# Refining a nanobody against a CYTH domain-containing protein

The target is a CYTH domain-containing protein from Chitinophagaceae: MMLECVPLKEIIINKIRLPFGIPRELVRAKLGVAYDEQNEEVLLENEDTPIFLRRDLYNQLHSNDSYFFLHYDQNNFLFELEVHHCKKIKLFGIEFNFMDEAELIANELSQHAAITEEKEGYWHFGEIRIHIMNETQMGEEENSKLGYFCCSAGELMQ

The starting binder is a nanobody (VHH): QVQLQESGGGLVQAGGSLRLSCAVSGISGPIDDWYWYRQAPGKQRELVAIIISFGRTFYADSAKGRFTISRDNTKNTVYLQMDNLKPEDTAVYYCNAKANNDSYWGQGTQVTVSS

Folding the sequences together gives this model.
């Protein structure tokens, strides 16, 4: 499965265009593949407004070739792609995958957008709302390869 | 069998700090999200802090600016750093881990803040 991110605008999954802000049911209909629905509404101590954790997991693909979430806001509109594994990711015309070195990916992306926060194995491109991490940051012992990619149009709360 | 072990609770004077830890064992695959709840005497268990995936944190207003949730995936461990503690923070603190639509709870650790 090939995933493409157009920062702040849309996600493209195997040539299917998914603009940020479209309804969850439309995303499901356009993709037409099996998903595992996850919905949580959590209320923080002494607060009246819940946090909505709404995402669909896609992991029933050829030989476990893909493991990604599509996240939805409180109105069930698409706002984020979170990728743990896939065959290929495309961003700024740059193609990469989970066999590539995460730091080299981050350096190449930095020619297109500023790194706004960096920690060991973690890179945040805040202006375009992109996060990447290596496998060590994802809990793997001493693995500098890409382990996580996140593309969002939503604002991180707090 | 999945087990969560909390540690780091205890007695501290107001204005002090504690760091809670919760380690999970016996699970296959990554932890999706971590939660810290607390239950004060005579109250229901209430949610204090969340870390979703690897970037998004949320805090109750009572904790904001004083508590910090973090995770170390190499140890399958979540932390709650609690600074400037107040008597109102006295409670049993519970960690909760979410993975593959399953939810796992720790046994709780007592935090007591004396004036």
């Amino acid at each position: 499965m090939m995933l493409e991110c157009v920062p702040l605008k849309e996600i493209i999954i195997n040539k299917i265009r998914l603009p940020f802000g479209i309804p969850r049911e439309l995303v499901r209909a356009k993709l037409g593949v099996a998903y595992d629905e996850q919905n949580e509404e959590v209320l923080l101590e002494n607060e009246d407004t819940p946090i909505f954790l709404r995402r669909d997991l896609y992991n029933q693909l050829h030989s476990n070739d893909s493991y990604f979430f599509l996240h939805y806001d409180q109105n069930n509109f698409l706002f984020e792609l979170e990728v743990h594994h896939c065959k290929k990711i495309k961003l700024f015309g740059i193609e990469f995958n989970f066999m590539d070195e995460a730091e080299l990916i981050a350096n190449e992306l930095s020619q297109h957008a500023a790194i706004t926060e960096e920690k060991e194995g973690y890179w945040h491109f805040g202006e375009i709302r992109i996060h990447i991490m290596n496998e060590t940051q994802m809990g793997e012992e001493e693995n500098s390869k890409l382990g996580y990619f996140c593309c969002s149009a939503g604002e991180l709360m707090q | 069998q999945v087990q969560l072990q909390e540690s780091g609770g205890g007695l501290v004077q107001a204005g002090g700090s504690l760091r809670l830890s919760c380690a999970v064992s016996g699970i296959s695959g990554p932890i999706d999200d971590w939660y810290w709840y607390r239950q004060a005497p005579g109250k229901q268990r209430e949610l204090v802090a969340i870390i979703i995936s690897f970037g998004r944190t949320f805090y109750a207003d009572s904790a904001k600016g004083r508590f910090t949730i973090s995770r170390d995936n190499t140890k399958n461990t979540v932390y709650l750093q609690m600074d400037n503690l107040k008597p109102e923070d006295t409670a049993v603190y519970y960690c909760n881990a979410k993975a593959n639509n399953d939810s796992y709870w720790g046994q709780g650790t007592q935090v007591t803040v004396s004036s």

The nanobody lies across a set of target strands that mix hydrophobic residues (Val42, Ile51, Leu53, Met133) with charged ones (Glu40, Arg55, Glu82). Its CDR2 loop reaches toward the target's helical Met138, while its framework meets a target loop at Leu44 and Glu45.

All structures and changes in binding here come from computation, not experiment. Residues are numbered sequentially along each chain, without an antibody numbering scheme. Every swap is in the binder, and each variant is compared with the current lead, initially the starting design.

## Aspartate 33 to glutamate and arginine 56 to leucine

With aspartate 33 changed to glutamate and arginine 56 to leucine, the predicted grip on the target loosens sharply. In the lead, CDR1's Asp33 forms a salt bridge with target Arg55, while CDR2's Arg56 only grazes target His71, Phe79 and Glu80. The variant yields no reliable model of the complex, and either swap could be responsible.

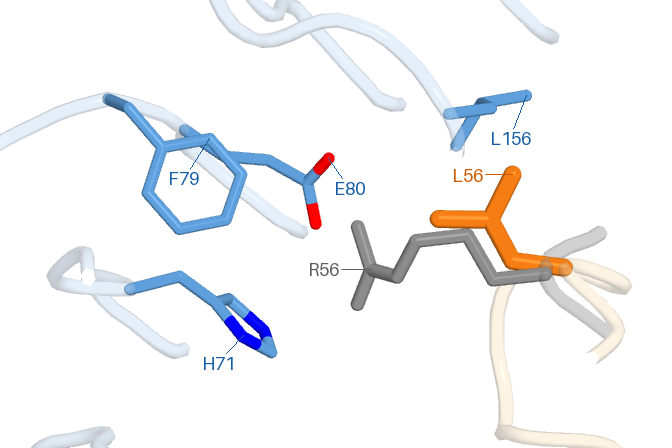
Arginine 56 to leucine, laid onto the earlier pose near target His71, Phe79 and Glu80, with the old side chain gray, the new one orange and target residues blue. Here and below, any dashes link polar atoms that lie close in one sampled model; some don't hold up in repeat predictions, and the text doesn't count them.

## Phenylalanine 58 to tyrosine

If phenylalanine 58 to tyrosine is tested, it is expected to come out ahead of the current lead. Both rings rest against target Ile51 from CDR2. Tyrosine keeps that hydrophobic contact and adds a hydroxyl, but no new hydrogen bond appears, so the contacts do not explain the gain. Tyr58 is carried forward.

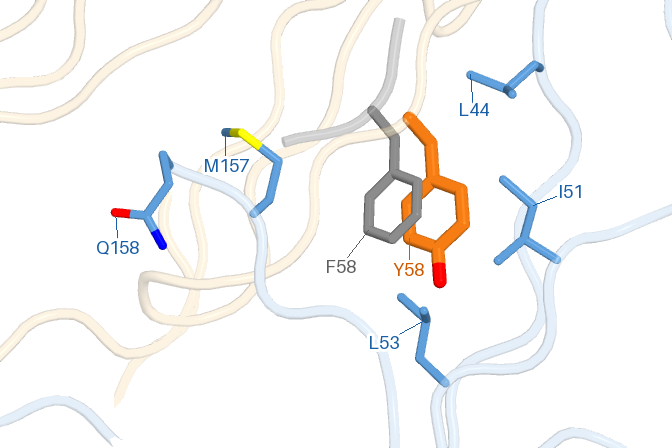
Phenylalanine 58 to tyrosine, near target Leu44, Ile51 and Leu53.

## Tyrosine 58 to valine and asparagine 101 to leucine

Changing tyrosine 58 to valine and asparagine 101 to leucine is predicted to make the binder hold the target far less strongly. Valine may be too short to cover target Ile51, and leucine cannot supply the hydrogen bonds that CDR3's Asn101 makes to target Asp36 and Gln38. No dependable pose emerges to show which matters more.

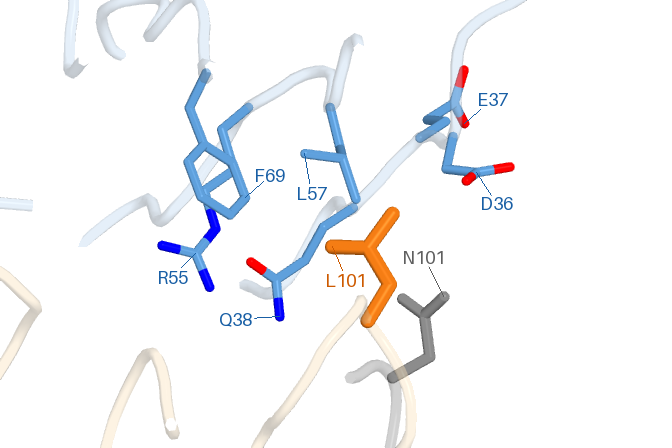
Asparagine 101 to leucine, near target Asp36, Glu37 and Gln38.

## Isoleucine 51 to glycine and arginine 56 to asparagine

Carrying isoleucine 51 to glycine and arginine 56 to asparagine, the binder is predicted to bind much worse than the current lead. In this lead, Arg56 lies against target Phe79 and forms a salt bridge with Glu80, which neutral asparagine cannot do. The binder's Ile51 has no steady target contact but may support CDR2. The variant's placement is uncertain, so both explanations remain inferences.

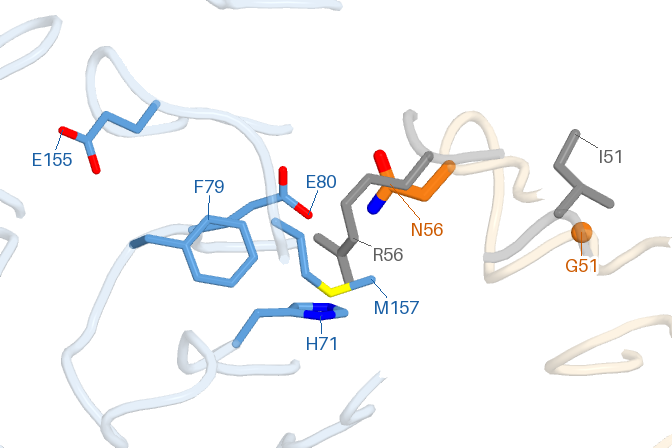
Arginine 56 to asparagine and isoleucine 51 to glycine, with target His71, Phe79 and Glu80.

## Proline 30 to glycine and phenylalanine 54 to asparagine

The variant with proline 30 to glycine and phenylalanine 54 to asparagine behaves in the model as a badly compromised binder. CDR1's Pro30 only brushes target His84, while CDR2's Phe54 nestles against target Met133, Met138 and Tyr148. Glycine may loosen CDR1, and asparagine puts a polar group beside a hydrophobic patch. The complex no longer settles into a trustworthy pose.

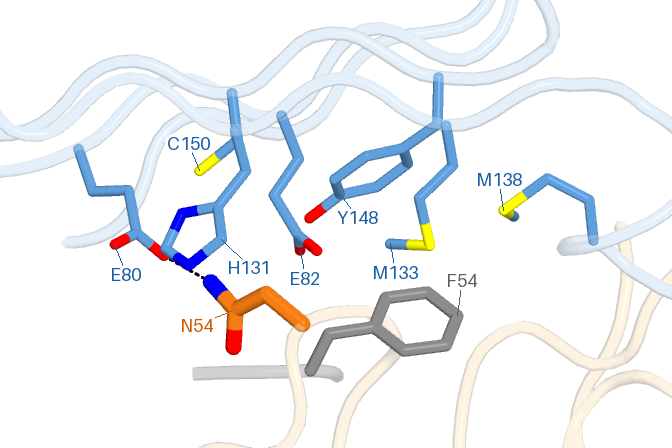
Phenylalanine 54 to asparagine, near target Met133, Met138 and Tyr148.

## Phenylalanine 54 to tryptophan

With phenylalanine 54 changed to tryptophan, the computed grip weakens greatly. Tryptophan is still aromatic, but its larger ring system may not fit where Phe54 meets target Met133, Met138 and Tyr148. No credible pose is found to confirm such crowding.

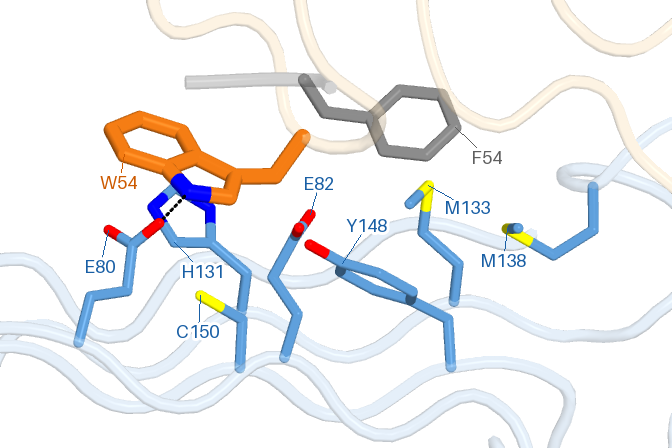
Phenylalanine 54 to tryptophan, near target Met133, Met138 and Tyr148.

## Isoleucine 52 to serine and asparagine 101 to serine

If isoleucine 52 and asparagine 101 both become serine, the variant is expected to fall far behind the current lead. Serine offers little to replace the hydrophobic contact between CDR2's Ile52 and target Leu53, and it may be too short for Asn101's hydrogen bonds to target Asp36 and Gln38. The model cannot place this variant reliably, and the swaps cannot be judged separately.

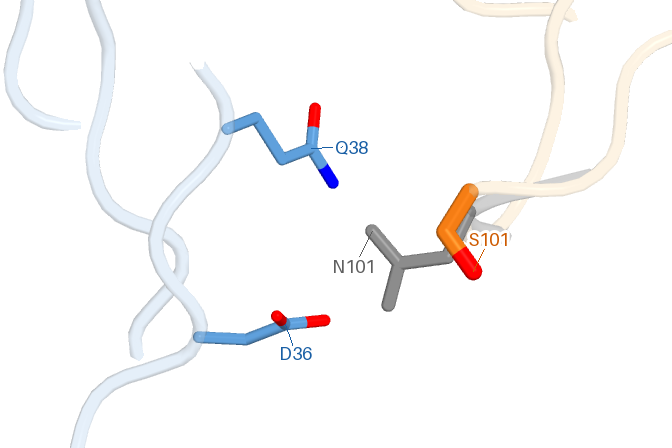
Asparagine 101 to serine, laid onto the earlier pose beside target Asp36 and Gln38.

## Phenylalanine 54 to glycine and arginine 56 to glutamate

Changing phenylalanine 54 to glycine and arginine 56 to glutamate is predicted to weaken binding severely. Glycine removes the ring from target Met133, Met138 and Tyr148. Glutamate puts a negative charge where Arg56 pairs with target Glu80, so repulsion is plausible, though no firm pose shows it.

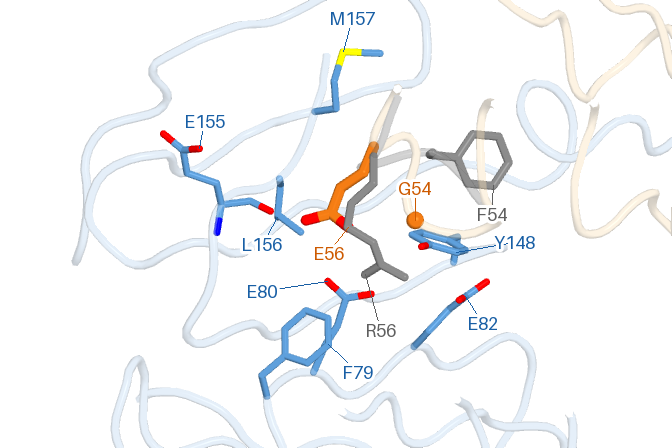
Phenylalanine 54 to glycine and arginine 56 to glutamate, laid onto the earlier pose near target Phe79, Glu80, Glu82 and Tyr148.

## Aspartate 33 to histidine and tyrosine 35 to proline

Carrying aspartate 33 to histidine and tyrosine 35 to proline, the binder is computed to bind far worse than the current lead. Histidine lacks the negative charge that pairs with target Arg55. Tyr35 only skims target Glu40, Val42 and Leu53, but proline could distort the backbone at this end of CDR1. The binding geometry is left unresolved.

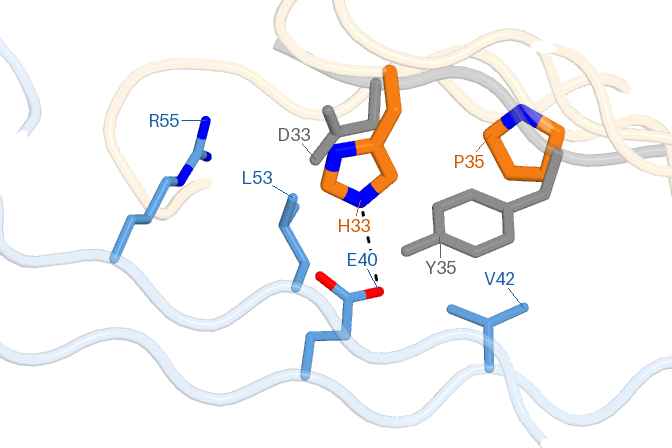
Aspartate 33 to histidine and tyrosine 35 to proline, near target Glu40, Val42, Leu53 and Arg55.

## Glycine 55 to asparagine and arginine 56 to leucine

The variant with glycine 55 to asparagine and arginine 56 to leucine behaves as a weaker binder in the prediction. Where CDR2's Gly55 has no steady contact, Asn55 touches and hydrogen-bonds to target His131, and the binder's Tyr35 gains a hydrogen bond to target Glu40. Leu56 still meets target Phe79 but gives up the salt bridge with Glu80. That loss may outweigh the gains, although neither swap is isolated.

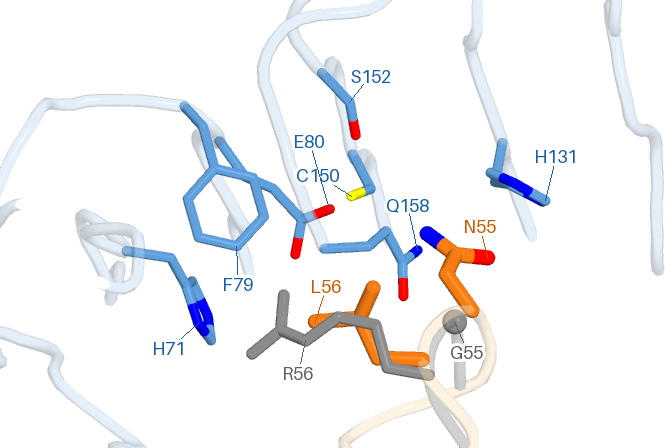
Glycine 55 to asparagine and arginine 56 to leucine, near target Phe79, Glu80 and His131.

## Lysine 98 to arginine

With lysine 98 changed to arginine, the predicted grip slackens drastically. CDR3's Lys98 forms a salt bridge with target Glu40, and the variant has no convincing pose despite keeping the positive charge. Arginine's longer reach and broad, flat tip may not suit the spacing.

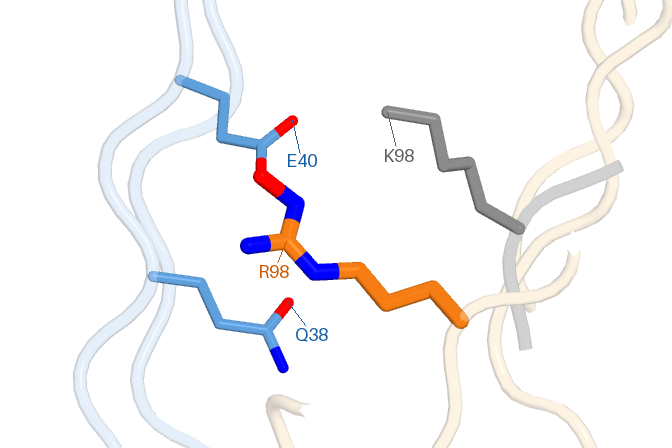
Lysine 98 to arginine, near target Gln38 and Glu40.

## Glycine 55 to leucine

If glycine 55 to leucine is tested, it should finish ahead of the current lead, according to the model. Leucine reaches target His131, Met133, Tyr148 and Cys150, probably burying a largely nonpolar surface that glycine leaves unused. The binder's framework Thr74 also meets target Gly139 and forms a backbone hydrogen bond with it. Leu55 joins Tyr58 in the lead.

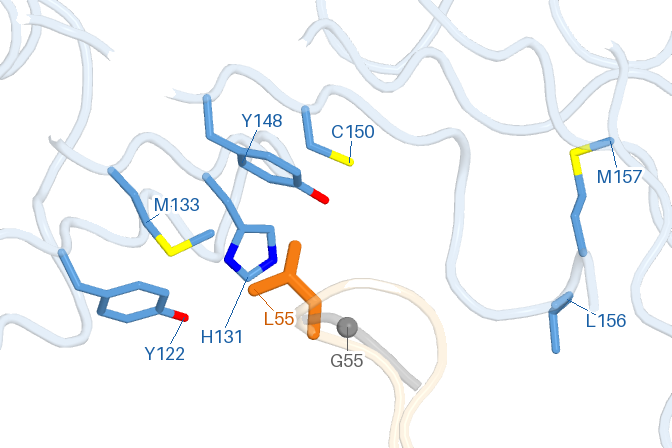
Glycine 55 to leucine, near target His131, Met133, Tyr148 and Cys150.

## Phenylalanine 54 to glycine

Changing only phenylalanine 54 to glycine is predicted to make the binder hold less strongly. The ring lies against target His84, Met133, Met138 and Tyr148, whereas glycine just grazes Met133. The framework contacts shift too: binder Thr74 leaves target Gly139 for Thr136, and binder Asn73 engages target Gln137. With the rest of CDR2 unchanged, the lost packing appears to go uncompensated.

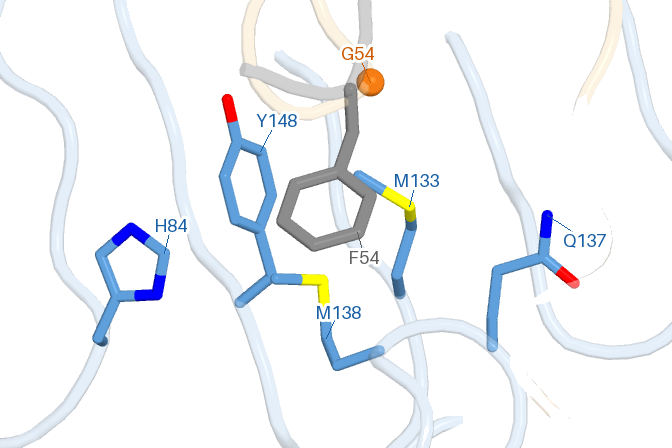
Phenylalanine 54 to glycine, near target His84, Met133, Met138 and Tyr148.

## Isoleucine 52 to methionine

Carrying isoleucine 52 to methionine, the binder is expected to bind much worse than the current lead. Methionine is hydrophobic too, but its long, flexible chain may fit less snugly against target Leu53. That is an inference, since the variant's orientation on the target is uncertain.

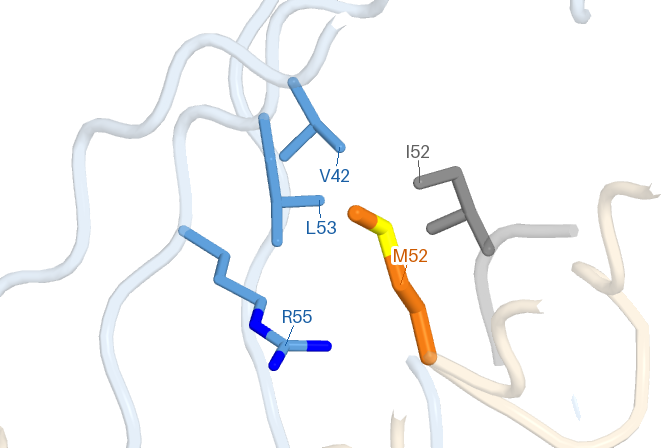
Isoleucine 52 to methionine, near target Val42, Leu53 and Arg55.

## Aspartate 32 to asparagine

The aspartate 32 to asparagine variant is modelled as about equivalent to the current lead. CDR1's Asp32 lightly touches target Gln38, Arg55 and Phe69, and asparagine still brushes Arg55 and Phe69. Binder Thr74 loses its backbone hydrogen bond to target Gly139 without evident cost. The charge at position 32 seems to matter little in this pose, and the lead keeps Asp32.

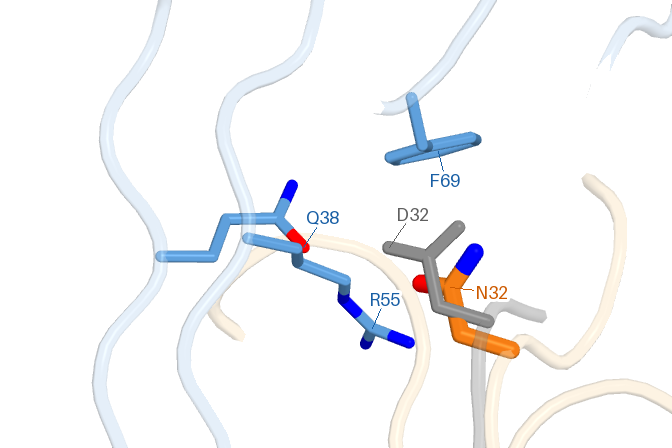
Aspartate 32 to asparagine, near target Gln38, Arg55 and Phe69.

## Aspartate 33 to glutamate

With only aspartate 33 changed to glutamate, the modelled grip loosens greatly. Glutamate preserves the charge, yet no reliable pose forms, suggesting that one extra carbon upsets the salt bridge with target Arg55. This swap could also account for the earlier result with Leu56, though the lead has since changed.

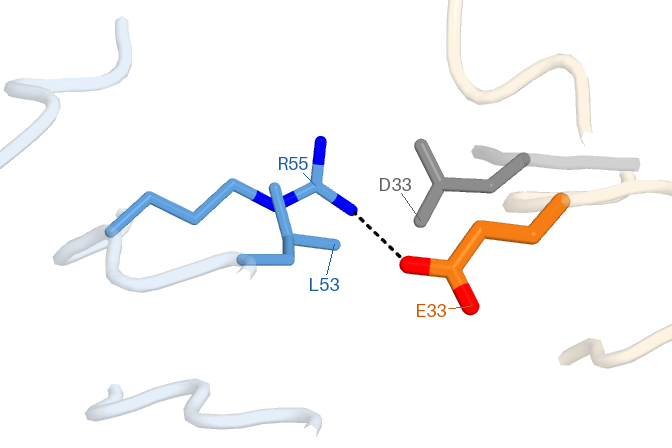
Aspartate 33 to glutamate, near target Leu53 and Arg55.

## Isoleucine 52 to leucine and phenylalanine 54 to glycine

If isoleucine 52 to leucine and phenylalanine 54 to glycine are tested together, they are expected to come out far ahead of the current lead. Leu52 keeps the contact with target Leu53, while Gly54 trades the ring's packing for a backbone hydrogen bond to target Glu82. CDR1 engages more closely, with Pro30 resting on target Tyr67 and Asp32 hydrogen-bonding to target Gln38 and Tyr67. Meanwhile, binder Leu55 leaves target His131 and Tyr148, and binder Arg56 loses a hydrogen bond to target His71.

Gly54 alone weakens predicted binding in this same lead, so its benefit, if any, depends on Leu52, which is never tried alone. Together they may let the loops settle differently on the strands. Both swaps are carried forward.

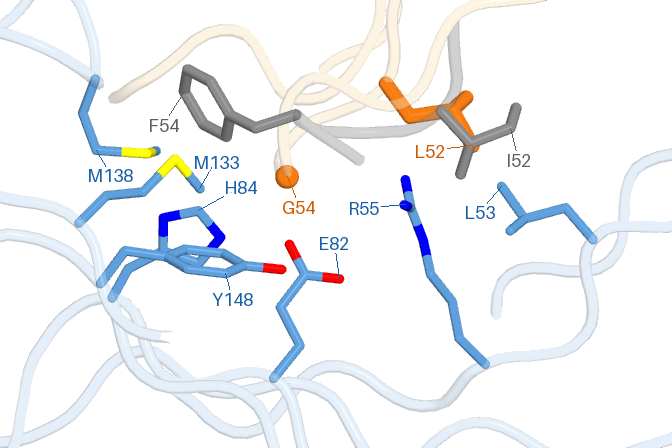
Isoleucine 52 to leucine and phenylalanine 54 to glycine, near target Leu53, Glu82, Met133 and Met138.

## Aspartate 32 to methionine and leucine 52 to phenylalanine

Changing aspartate 32 to methionine and leucine 52 to phenylalanine is predicted to weaken binding. Met32 lies against target Leu57, Tyr67 and Phe69 but forfeits the hydrogen bonds to Gln38 and Tyr67. Phe52 spans target Ile51 and Leu53. Binder Lys98 gains packing against target Glu40, while binder Asn101 loses its hydrogen bond to the backbone of target Glu37. The added hydrophobic contact apparently fails to repay the polar losses, though either swap could be at fault.

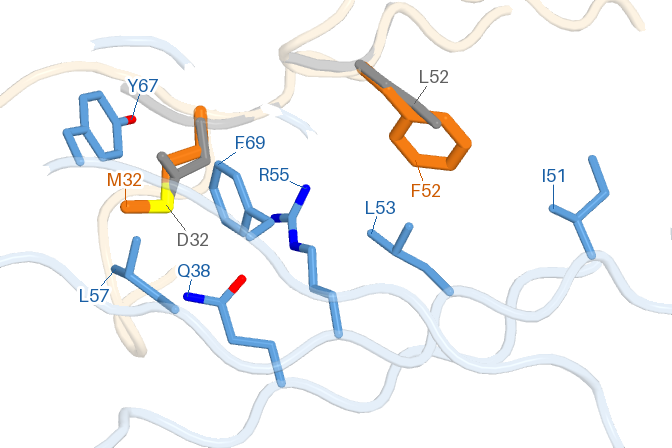
Aspartate 32 to methionine and leucine 52 to phenylalanine, near target Gln38, Ile51, Leu53, Tyr67 and Phe69.

## What this target wants from a binder

The best design overall carries Leu52, Gly54, Leu55 and Tyr58, all in CDR2. It has a confidently modelled interface and is predicted to bind far better than the start.

Final sequence: QVQLQESGGGLVQAGGSLRLSCAVSGISGPIDDWYWYRQAPGKQRELVAIILSGLRTYYADSAKGRFTISRDNTKNTVYLQMDNLKPEDTAVYYCNAKANNDSYWGQGTQVTVSS

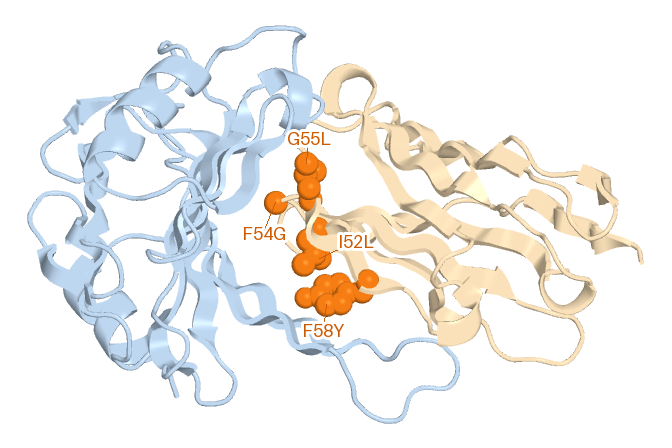
The final complex, with the target pale blue, the binder pale orange and the side chains that differ from the start as orange spheres.

The predictions favor charged side chains of exactly matched shape: binder Asp33 for target Arg55, and binder Lys98 for target Glu40. They also favor keeping hydrogen-bonding residues at binder positions 32 and 101, and keeping Arg56, although the polar swaps at 101 and all swaps at 56 are tried only alongside others.

In CDR2, they favor a branched hydrophobic residue at 52 against target Leu53, tyrosine at 58 over target Ile51, and leucine at 55, which ends up against target Met138. Binder Ser53 and the Gly54 backbone hydrogen-bond to target Glu82, but glycine at 54 is favored only alongside Leu52.

The framework contributes too, though no variant tests it. Binder Leu47 covers target Val42 to Leu44, binder Arg38 and Ser62 hold target Glu45, and binder Asn73 and Thr74 engage target Met138 to Glu140.

The predictions argue against Glu33, Arg98, Met52 and Trp54, each a seemingly conservative swap. On this surface, matching charge or hydrophobicity appears insufficient unless length and shape fit as well.